Mutations in a minibinder against a Paracoccaceae host attachment protein

The target was a host attachment protein from Paracoccaceae, or possibly one domain of it. The site lay where the two ends of its chain came together, and took in the terminal loops, another nearby loop, some strand residues and the end of a helix.

Target sequence: MALLAKGIWIIAAGGERALFLENIGTPDKPKLSLHERAESDGTDMELADRPGRMQDTGKQQLSAMEMTDHDQLARDRFAAQVAAKINKLVTKKGIGRLIVVAPPHTLSVLRSEISDAARKTIMAEIDKDLTHHPLEKIGALVAADIDPL

Starting binder, 92 residues: SEEEKERKYYLKAFKIYEPKMKKLLKKFRKGKGSEKEYKLLKKLKLQLNAIYVDLRAFPNPKDDIDEETMKKIQKLLKQYAKEAKAYEKANQ

A model of the two together, with the target as the first chain:
């Protein structure tokens, strides 16, 4: 009997994708409406735009290490972009109730980057990447996670 | 109407959640709540808050049951705030 309040927003984020969703259905039968999809894009191009001879000798080992660091940096930059969008939603649209759904590292960055005003609107945090599920399944998975029964 | 069905569902949900919330709040008041029970208490708080907000949004309720329910929820949420603050301080 979990209730997902009508008009509550769900921000589902992964390392490279975020969905800004609103429950336009009833609390017992949620129906998520997609307001915006954000995706990581040109920030990954910084790896490709690095000057120098990335294809020289020994480069494959260094490139693997550099790609690990760049992958994390790209995820951090994307999470910061998602945080900025959340801050705008709270201040510009007056959204008062949010649930944030993201893997642990993304959540950590979101916590550090969201404003105090946005932080006060967060009703729950779920440490899962749900961005690859259909909207109906996202609604069901969130409702199951917040179910006290 | 859809609004009346929704209201009845909220009132039914409150009847299930209220005794669970009261029991947990009593445990935390005595200092005997576990971390698992604290996670459950937070989920109950989220559900009660959702019921309160949505009951308040219904215009012109037909009887006193909505107002009584909202008052009970407010009292529980006030007790939650006190016990949650104490638990978090003790377990930081």
């Amino acid at each position: 009997m979990a209730l997902l309040a009508k008009g509550i927003w769900i921000i589902a984020a992964g390392g490279e994708r975020a969905l800004f969703l609103e429950n336009i259905g009833t609390p017992d039968k949620p129906k998520l409406s997609l307001h915006e999809r954000a995706e990581s894009d040109g920030t990954d191009m910084e790896l490709a735009d690095r000057p120098g001879r990335m294809q020289d000798t020994g480069k494959q080992q260094l490139s693997a290490m550099e790609m690990t660091d760049h992958d994390q940096l790209a995820r951090d930059r994307f999470a910061a972009q998602v945080a900025a969008k959340i801050n705008k939603l709270v201040t510009k649209k007056g959204i008062g109730r949010l649930i944030v759904v993201a893997p642990p590292h993304t959540l950590s960055v979101l916590r550090s980057e969201i404003s105090d005003a946005a932080r006060k609107t967060i009703m729950a945090e779920i440490d899962k990447d749900l961005t690859h599920h259909p909207l109906e399944k996202i609604g069901a998975l969130v409702a199951a996670d917040i179910d006290p029964l | 109407s859809e609004e009346e069905k929704e209201r009845k569902y909220y009132l039914k949900a409150f009847k299930i959640y209220e005794p669970k919330m009261k029991k947990l709040l009593k445990k935390f008041r005595k200092g005997k709540g576990s971390e698992k029970e604290y996670k459950l208490l937070k989920k109950l708080k989220l559900q009660l808050n959702a019921i309160y907000v949505d009951l308040r949004a219904f215009p012109n309720p037909k009887d006193d049951i909505d107002e009584e329910t909202m008052k009970k929820i407010q009292k529980l949420l006030k007790q939650y705030a006190k016990e949650a603050k104490a638990y978090e301080k003790a377990n930081q």

The binder's first helix lay against target Met1, Leu3, Pro27, Asp28, Pro148 and Leu149. Its second helix also met Leu3 and Pro148, and extended over target Arg97, Met123, Asp145 and Ile146. Every structure and binding outcome here came from prediction, with nothing measured. Each mutant was made from the best design so far, called the reference, and compared with it. All mutations were in the binder.

1. Tyr9Gln and Lys20Ser changed two residues of the first helix. Tyr9 had rested against target Met1, Leu3 and Asp28, and Lys20 against target Leu149. The pair was predicted to be neutral, and the starting design remained the reference. Gln9 hydrogen-bonded to Asp28, Ser20 had no lasting contact, and binder Lys12, Ala13 and Ile16 came away from Met1. Either the new bond offset the lost packing, or that packing was worth little.

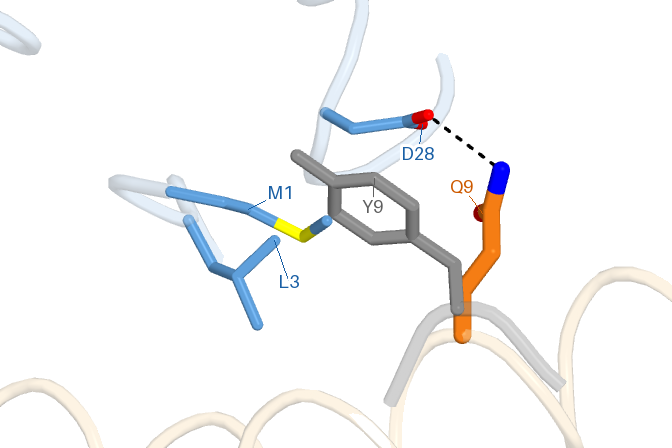
Tyr9Gln near target Met1, Leu3 and Asp28, with the old side chain in gray, the new one in orange and target residues in blue. In every panel, a dashed line is a polar contact in that particular model; some don't hold up in repeat predictions, and the text doesn't count them.

2. Tyr9Phe removed only the hydroxyl from the ring that lay on target Met1, Leu3 and Asp28. Predicted affinity was essentially unchanged, and the mutation was not kept. Phe9 touched the same residues, which suggested that the hydroxyl added little.

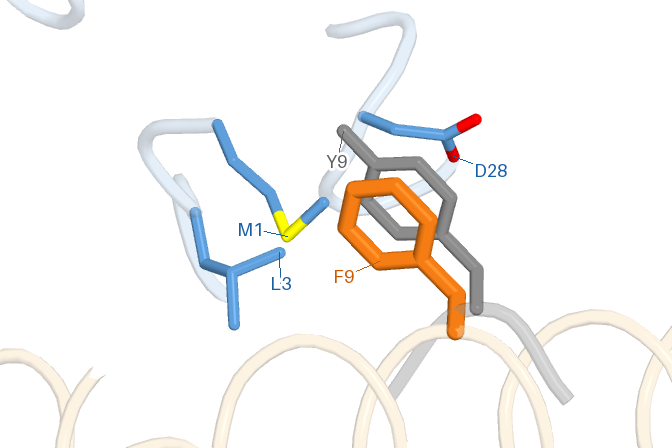
Tyr9Phe beside target Met1, Leu3 and Asp28.

3. Tyr10Leu was paired with Gln47Phe. Tyr10 had packed against target Leu3 and Pro27, while Gln47, in the second helix, contacted target Ala2, Leu3 and Pro148 and hydrogen-bonded to the Leu3 backbone. The mutant was predicted to bind more weakly and was dropped. It could not be placed on the target with confidence. Phenylalanine cannot make that hydrogen bond and leucine offers less surface than tyrosine, so either change could have been responsible.

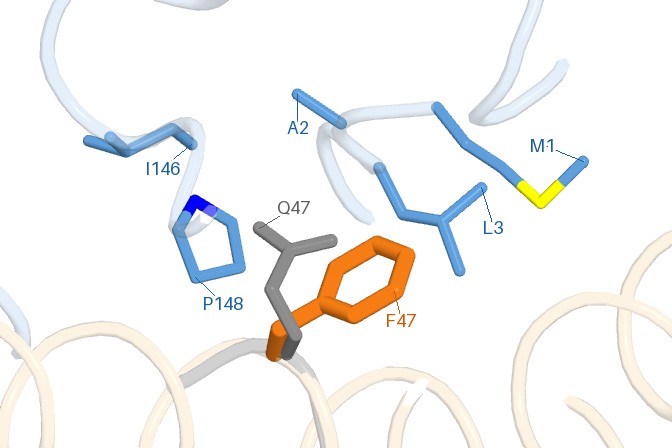
Gln47Phe laid onto the reference pose, with target Ala2, Leu3, Ile146 and Pro148.

4. Asn49Met and Ile51Tyr enlarged two residues of the second helix, which had touched target Met123 and Leu3, respectively. This mutant was inferior by the score and was set aside. Its binding mode was uncertain, leaving no contacts to interpret. A tyrosine may have been too bulky beside Leu3, but the two mutations were not separated.

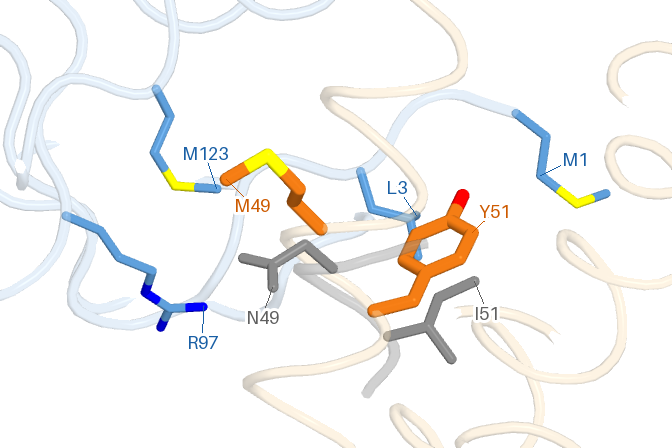
Asn49Met and Ile51Tyr with target Met1, Leu3, Arg97 and Met123.

5. Gln47Gly removed the side chain that bonded to the target's Leu3 backbone, and Asp54Tyr replaced one that only grazed target Ala5, Lys6, Pro27 and Arg97. Together they were predicted to impair binding, and neither was retained. No reliable arrangement of the complex emerged. Glycine would forfeit the glutamine's contacts and tends to weaken a helix, while tyrosine would remove a negative charge near basic target residues.

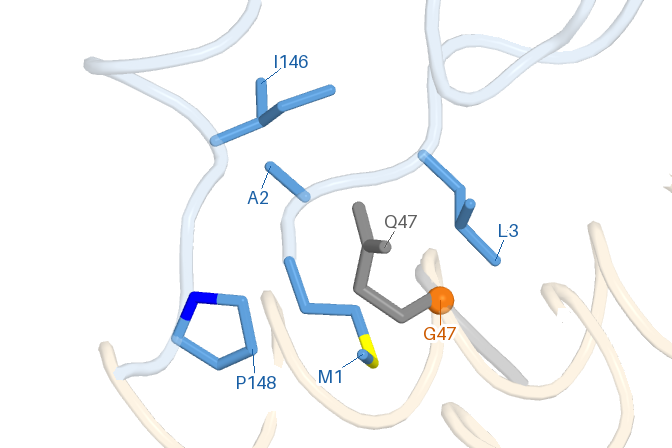
Gln47Gly superimposed on the reference pose, with target Ala2, Leu3, Ile146 and Pro148.

6. Gln47Glu, made alone, exchanged the amide that bonded to target Leu3 for a carboxylate of nearly the same shape. Predicted affinity decreased, and Gln47 stayed. Again the binder had no trustworthy placement. Because the size hardly changed, the likely problem was chemical: glutamate cannot donate a hydrogen bond, and it would put a charge against target Ala2, Leu3 and Pro148.

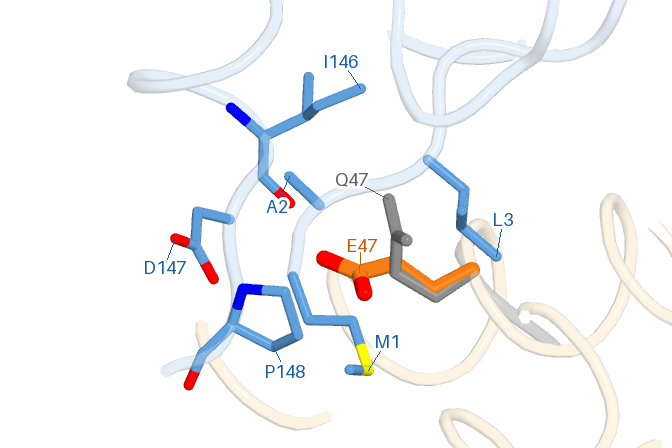
Gln47Glu laid onto the reference pose, among target Ala2, Leu3, Asp147 and Pro148.

7. Glu6Asp shortened a residue that only brushed target Thr26, while Gln47Leu put a hydrocarbon in place of the amide beside target Ala2, Leu3 and Pro148. The combination was predicted to be deleterious and was discarded. Its position on the target was also unresolved. Asp6 could not be excluded as a cause, but every replacement of Gln47 had now accompanied a decline, consistent with a need for both its packing and its backbone hydrogen bond.

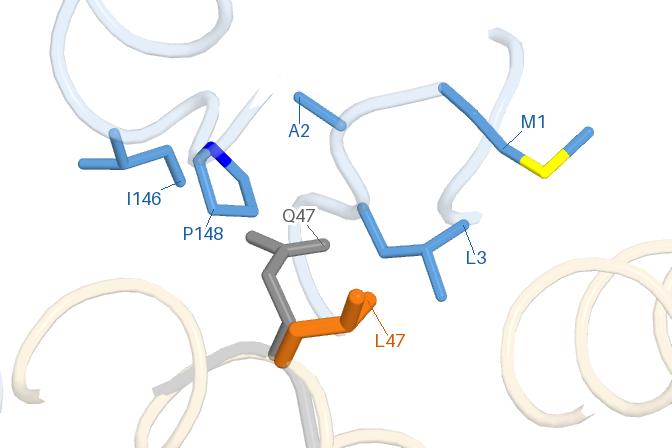
Gln47Leu overlaid on the reference pose, with target Ala2, Leu3, Ile146 and Pro148.

8. Leu46His altered a residue that sat against target Met123 and Ile146. The mutant was predicted to bind more weakly, so the leucine was retained. The prediction gave no dependable complex. A rigid, polar imidazole was probably a poor match for a hydrophobic patch that suited the shape of leucine.

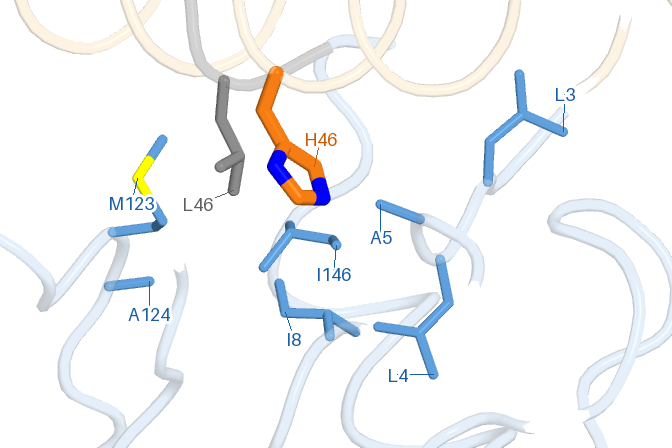
Leu46His with target Ile8, Met123, Ala124 and Ile146.

9. Leu40Val and Lys45Ala trimmed one residue that packed against target Pro148 and another that had marginal contact with target Met123. The score was about the same, and the reference stood. Val40 only just reached Pro148, Ala45 had no persistent partner, and binder Ile16 lost target Leu149. These contacts appeared to be peripheral.

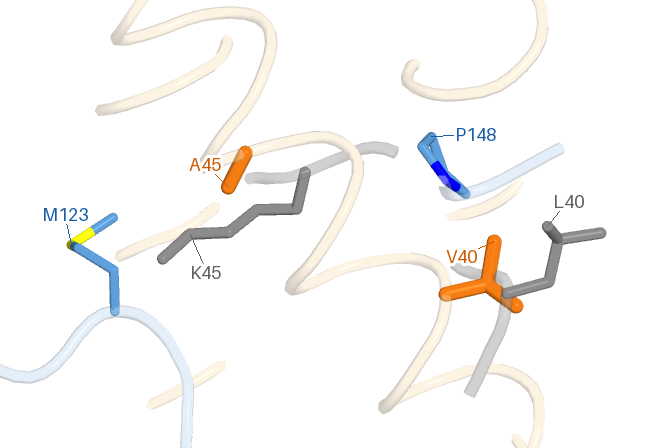
Leu40Val and Lys45Ala with target Met123 and Pro148.

10. Lys43Arg changed a residue that hydrogen-bonded to the backbone of target Asp145 and lay against Ile146 and Pro148. It was predicted to be neutral and was not carried forward. Arg43 kept those interactions and added packing and a salt bridge with Asp145, while binder Lys12 lost target Met1. An exposed salt bridge often gains little over hydration of the separate charges, which may explain the result.

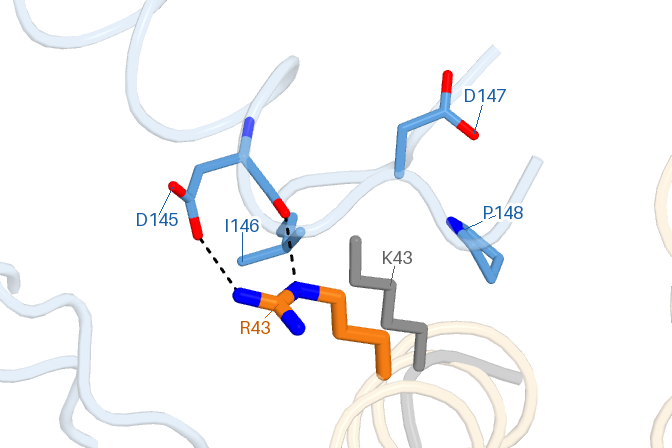
Lys43Arg beside target Asp145, Ile146, Asp147 and Pro148.

11. Tyr17Phe was combined with Ala50Ile. Tyr17 had hydrogen-bonded to the backbone of target Met1 and packed against Pro148 and Leu149, whereas Ala50 scarcely reached target Ala5 and Arg97. Predicted affinity increased greatly, and this mutant became the reference. Phe17 gave up the hydrogen bond but packed against Met1, Pro148 and Leu149, and Ile50 now met target Leu3, Ile8 and Met123. Binder Ala13 gained Leu3, while binder Asn49 and Val53 lost Met123 and Arg97, respectively. Filling a hydrophobic space that alanine had left open was a plausible explanation, although neither mutation was tested alone.

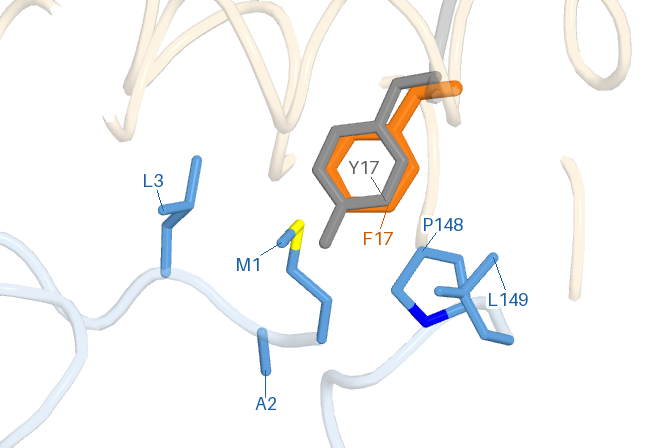
Tyr17Phe with target Met1, Leu3, Pro148 and Leu149.

12. Ile16Tyr placed an aromatic ring where isoleucine had touched target Met1 and Leu149. It was predicted to impair binding and was rejected. Tyr16 kept the same partners, but binder Lys12 lost Met1 and Phe17 lost Leu149. The larger ring may have displaced its neighbors' contacts without adding any of its own.

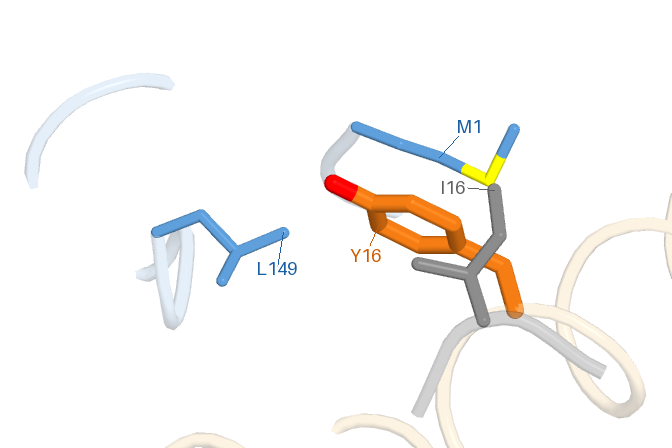
Ile16Tyr with target Met1 and Leu149.

13. Leu46Val shortened the side chain lying on target Met123 and Ile146. The mutant was far inferior by the score, and the reference was unchanged. Val46 kept Ile146 but touched target Ala124 instead of Met123. Binder Gln47 gained a hydrogen bond to the Ile146 backbone, and Asn49 and Val53 regained Met123 and Arg97, evidently without making up the loss. Valine, which branches at the beta carbon, probably could not fill the patch as leucine did, and it is also less favorable in a helix.

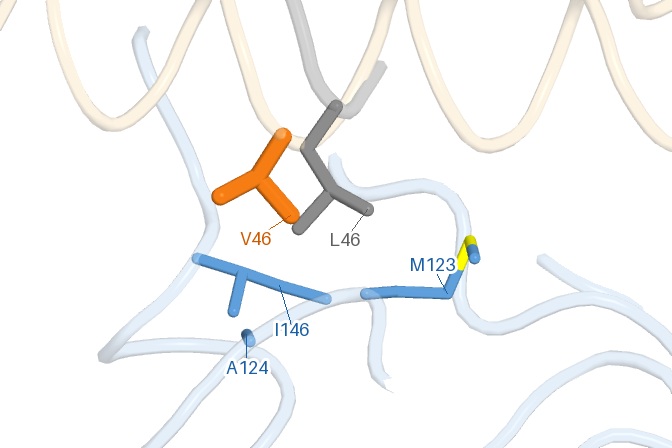
Leu46Val with target Met123, Ala124 and Ile146.

14. Lys12Leu and Leu46Ile changed residues that had contacted target Met1 and the Met123 and Ile146 patch, respectively. This mutant was predicted to bind much more weakly and was not kept. Leu12 had no stable contact, and Ile46, like valine, traded Met123 for Ala124. Binder Lys43 lost its bond to target Asp145, and Ile50 lost target Leu3 and Ile8. New contacts formed from binder Tyr9 to Pro27, Gln47 to the Ile146 backbone and Asn49 to Met123. The pattern suggested that the second helix had shifted, though Leu12 may have shared in the cost.

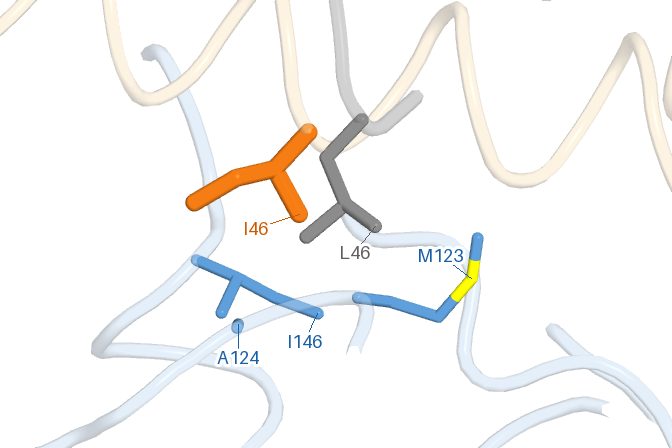
Leu46Ile, from the mutant also carrying Lys12Leu, with target Met123, Ala124 and Ile146.

15. Leu40Val, at the contact with target Pro148, was paired with Leu46Ile, at the contact with target Met123 and Ile146. Predicted affinity decreased, and both were dropped. Val40 still reached Pro148, and Ile46 again lay on Ala124 and Ile146. Binder Gln47 and Asn49 gained the same contacts as in the previous mutant, Lys43 exchanged its Asp145 bond for packing on target Asp147, Ile50 lost Leu3, and Lys12 lost Met1. Since Val40 had been tolerated in mutant 9, Ile46 was the likelier cause. Isoleucine matches leucine in size, so shape seemed to matter here.

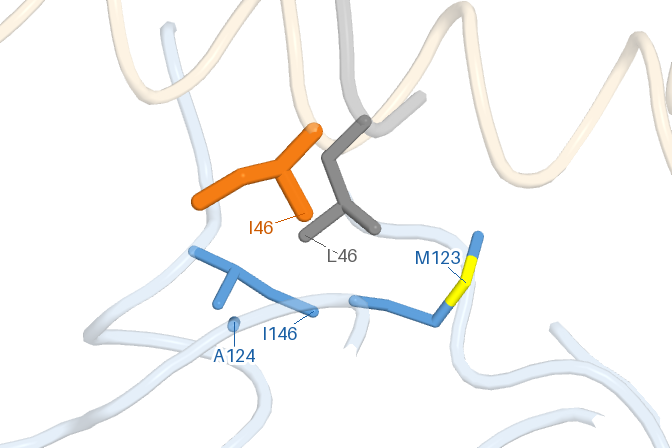
Leu46Ile, from the mutant also carrying Leu40Val, with target Met123, Ala124 and Ile146.

16. Glu6Tyr and Tyr10Trp enlarged two residues of the first helix. In the current reference both packed against target Pro27, and Tyr10 also covered target Leu3. The pair was predicted to be strongly deleterious and was discarded. Tyr6 touched target Pro27 and Lys6 and hydrogen-bonded to the latter's backbone, but Trp10 lost Leu3 and hardly reached Pro27. The lost packing at position 10 was a likely cause, although the large rings might also have crowded each other.

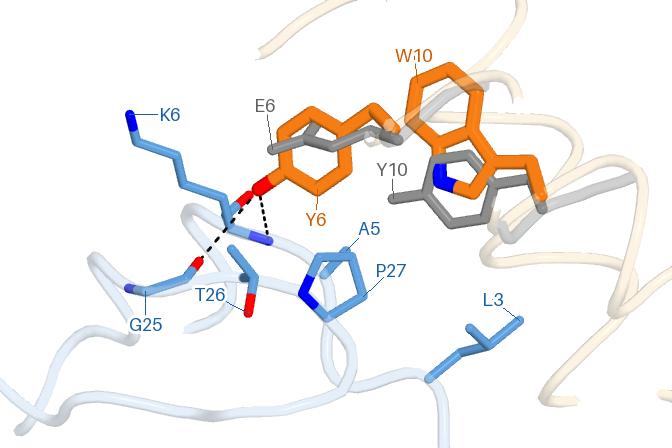
Glu6Tyr and Tyr10Trp with target Leu3, Ala5, Lys6 and Pro27.

17. Tyr9Leu put an aliphatic side chain in place of the ring on target Met1, Leu3 and Asp28. It was predicted to improve binding and became the new reference. Leu9 kept Leu3 and Asp28 and exchanged Met1 for target Pro27, while binder Lys12 lost Met1 and Ala13 lost Leu3. A compact hydrophobic residue may have fitted this loop better than a ring or an amide, although phenylalanine and glutamine had been tried only in the starting design.

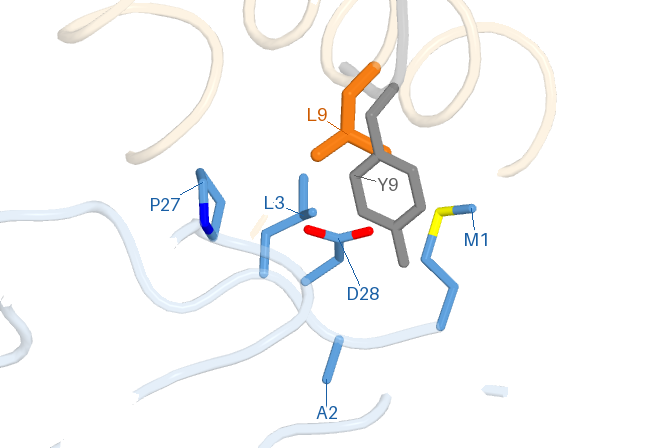
Tyr9Leu with target Met1, Leu3, Pro27 and Asp28.

18. Glu6Leu removed the charge from a residue lying against target Pro27. The mutation was predicted to be beneficial and was carried forward. Leu6 kept that contact, binder Lys12 regained target Met1, and binder Lys43 and Ile50 lost target Ile146 and Met123, respectively. These shifts did not clearly explain the gain, but leucine is a more natural partner than a carboxylate for the nonpolar proline ring.

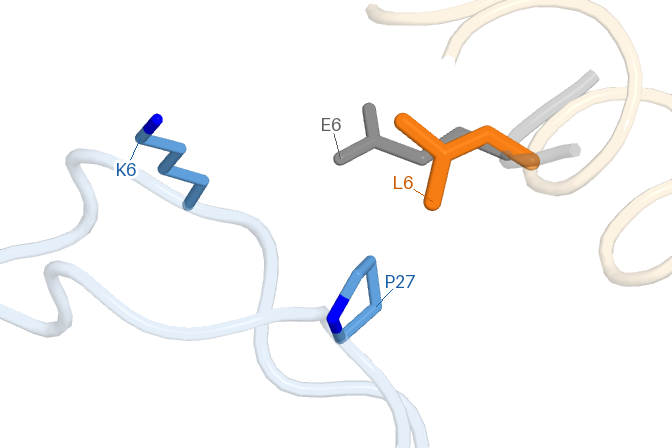
Glu6Leu with target Lys6 and Pro27.

The best design was mutant 18, which carried Glu6Leu, Tyr9Leu, Tyr17Phe and Ala50Ile. It was far superior to the start by the score, and its interface was predicted with confidence. In that model, binder Ile50 packed against target Leu3, Ala5 and Ile8, and binder Asp54 formed a salt bridge with target Arg97.

Final binder: SEEEKLRKLYLKAFKIFEPKMKKLLKKFRKGKGSEKEYKLLKKLKLQLNIIYVDLRAFPNPKDDIDEETMKKIQKLLKQYAKEAKAYEKANQ

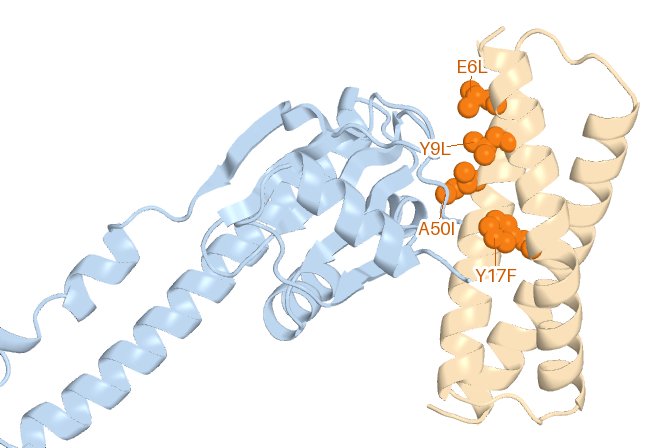
The final complex, with the target in pale blue, the binder in pale orange and the side chains that differ from the start as orange spheres.

Overall, the predictions favored close hydrophobic packing around target Leu3, Pro27 and Pro148, together with a well-placed polar contact. At the center, they favored binder Gln47, bonded to the Leu3 backbone, and Leu46, lying on Met123 and Ile146. The largest gain came from combining Ile50, against target Leu3 and Ile8, with Phe17, against target Met1, Pro148 and Leu149. Leucine was preferred at binder positions 6 and 9, along the loop containing Pro27. Tyr10 and Ile51, both on Leu3, were best left in place, though each was changed only in a double mutant. Binder positions 20, 40 and 45 seemed tolerant of smaller residues, and position 43 accepted either lysine or arginine.

The predictions argued against losing the amide at binder position 47, putting histidine or a beta-branched residue at 46, or introducing tyrosine at 16, and more tentatively against larger rings at 6, 10 and 51. Extra hydrogen bonds and salt bridges brought no evident gain by themselves, and the preferred side chains were mostly nonpolar ones whose shape matched the target's surface.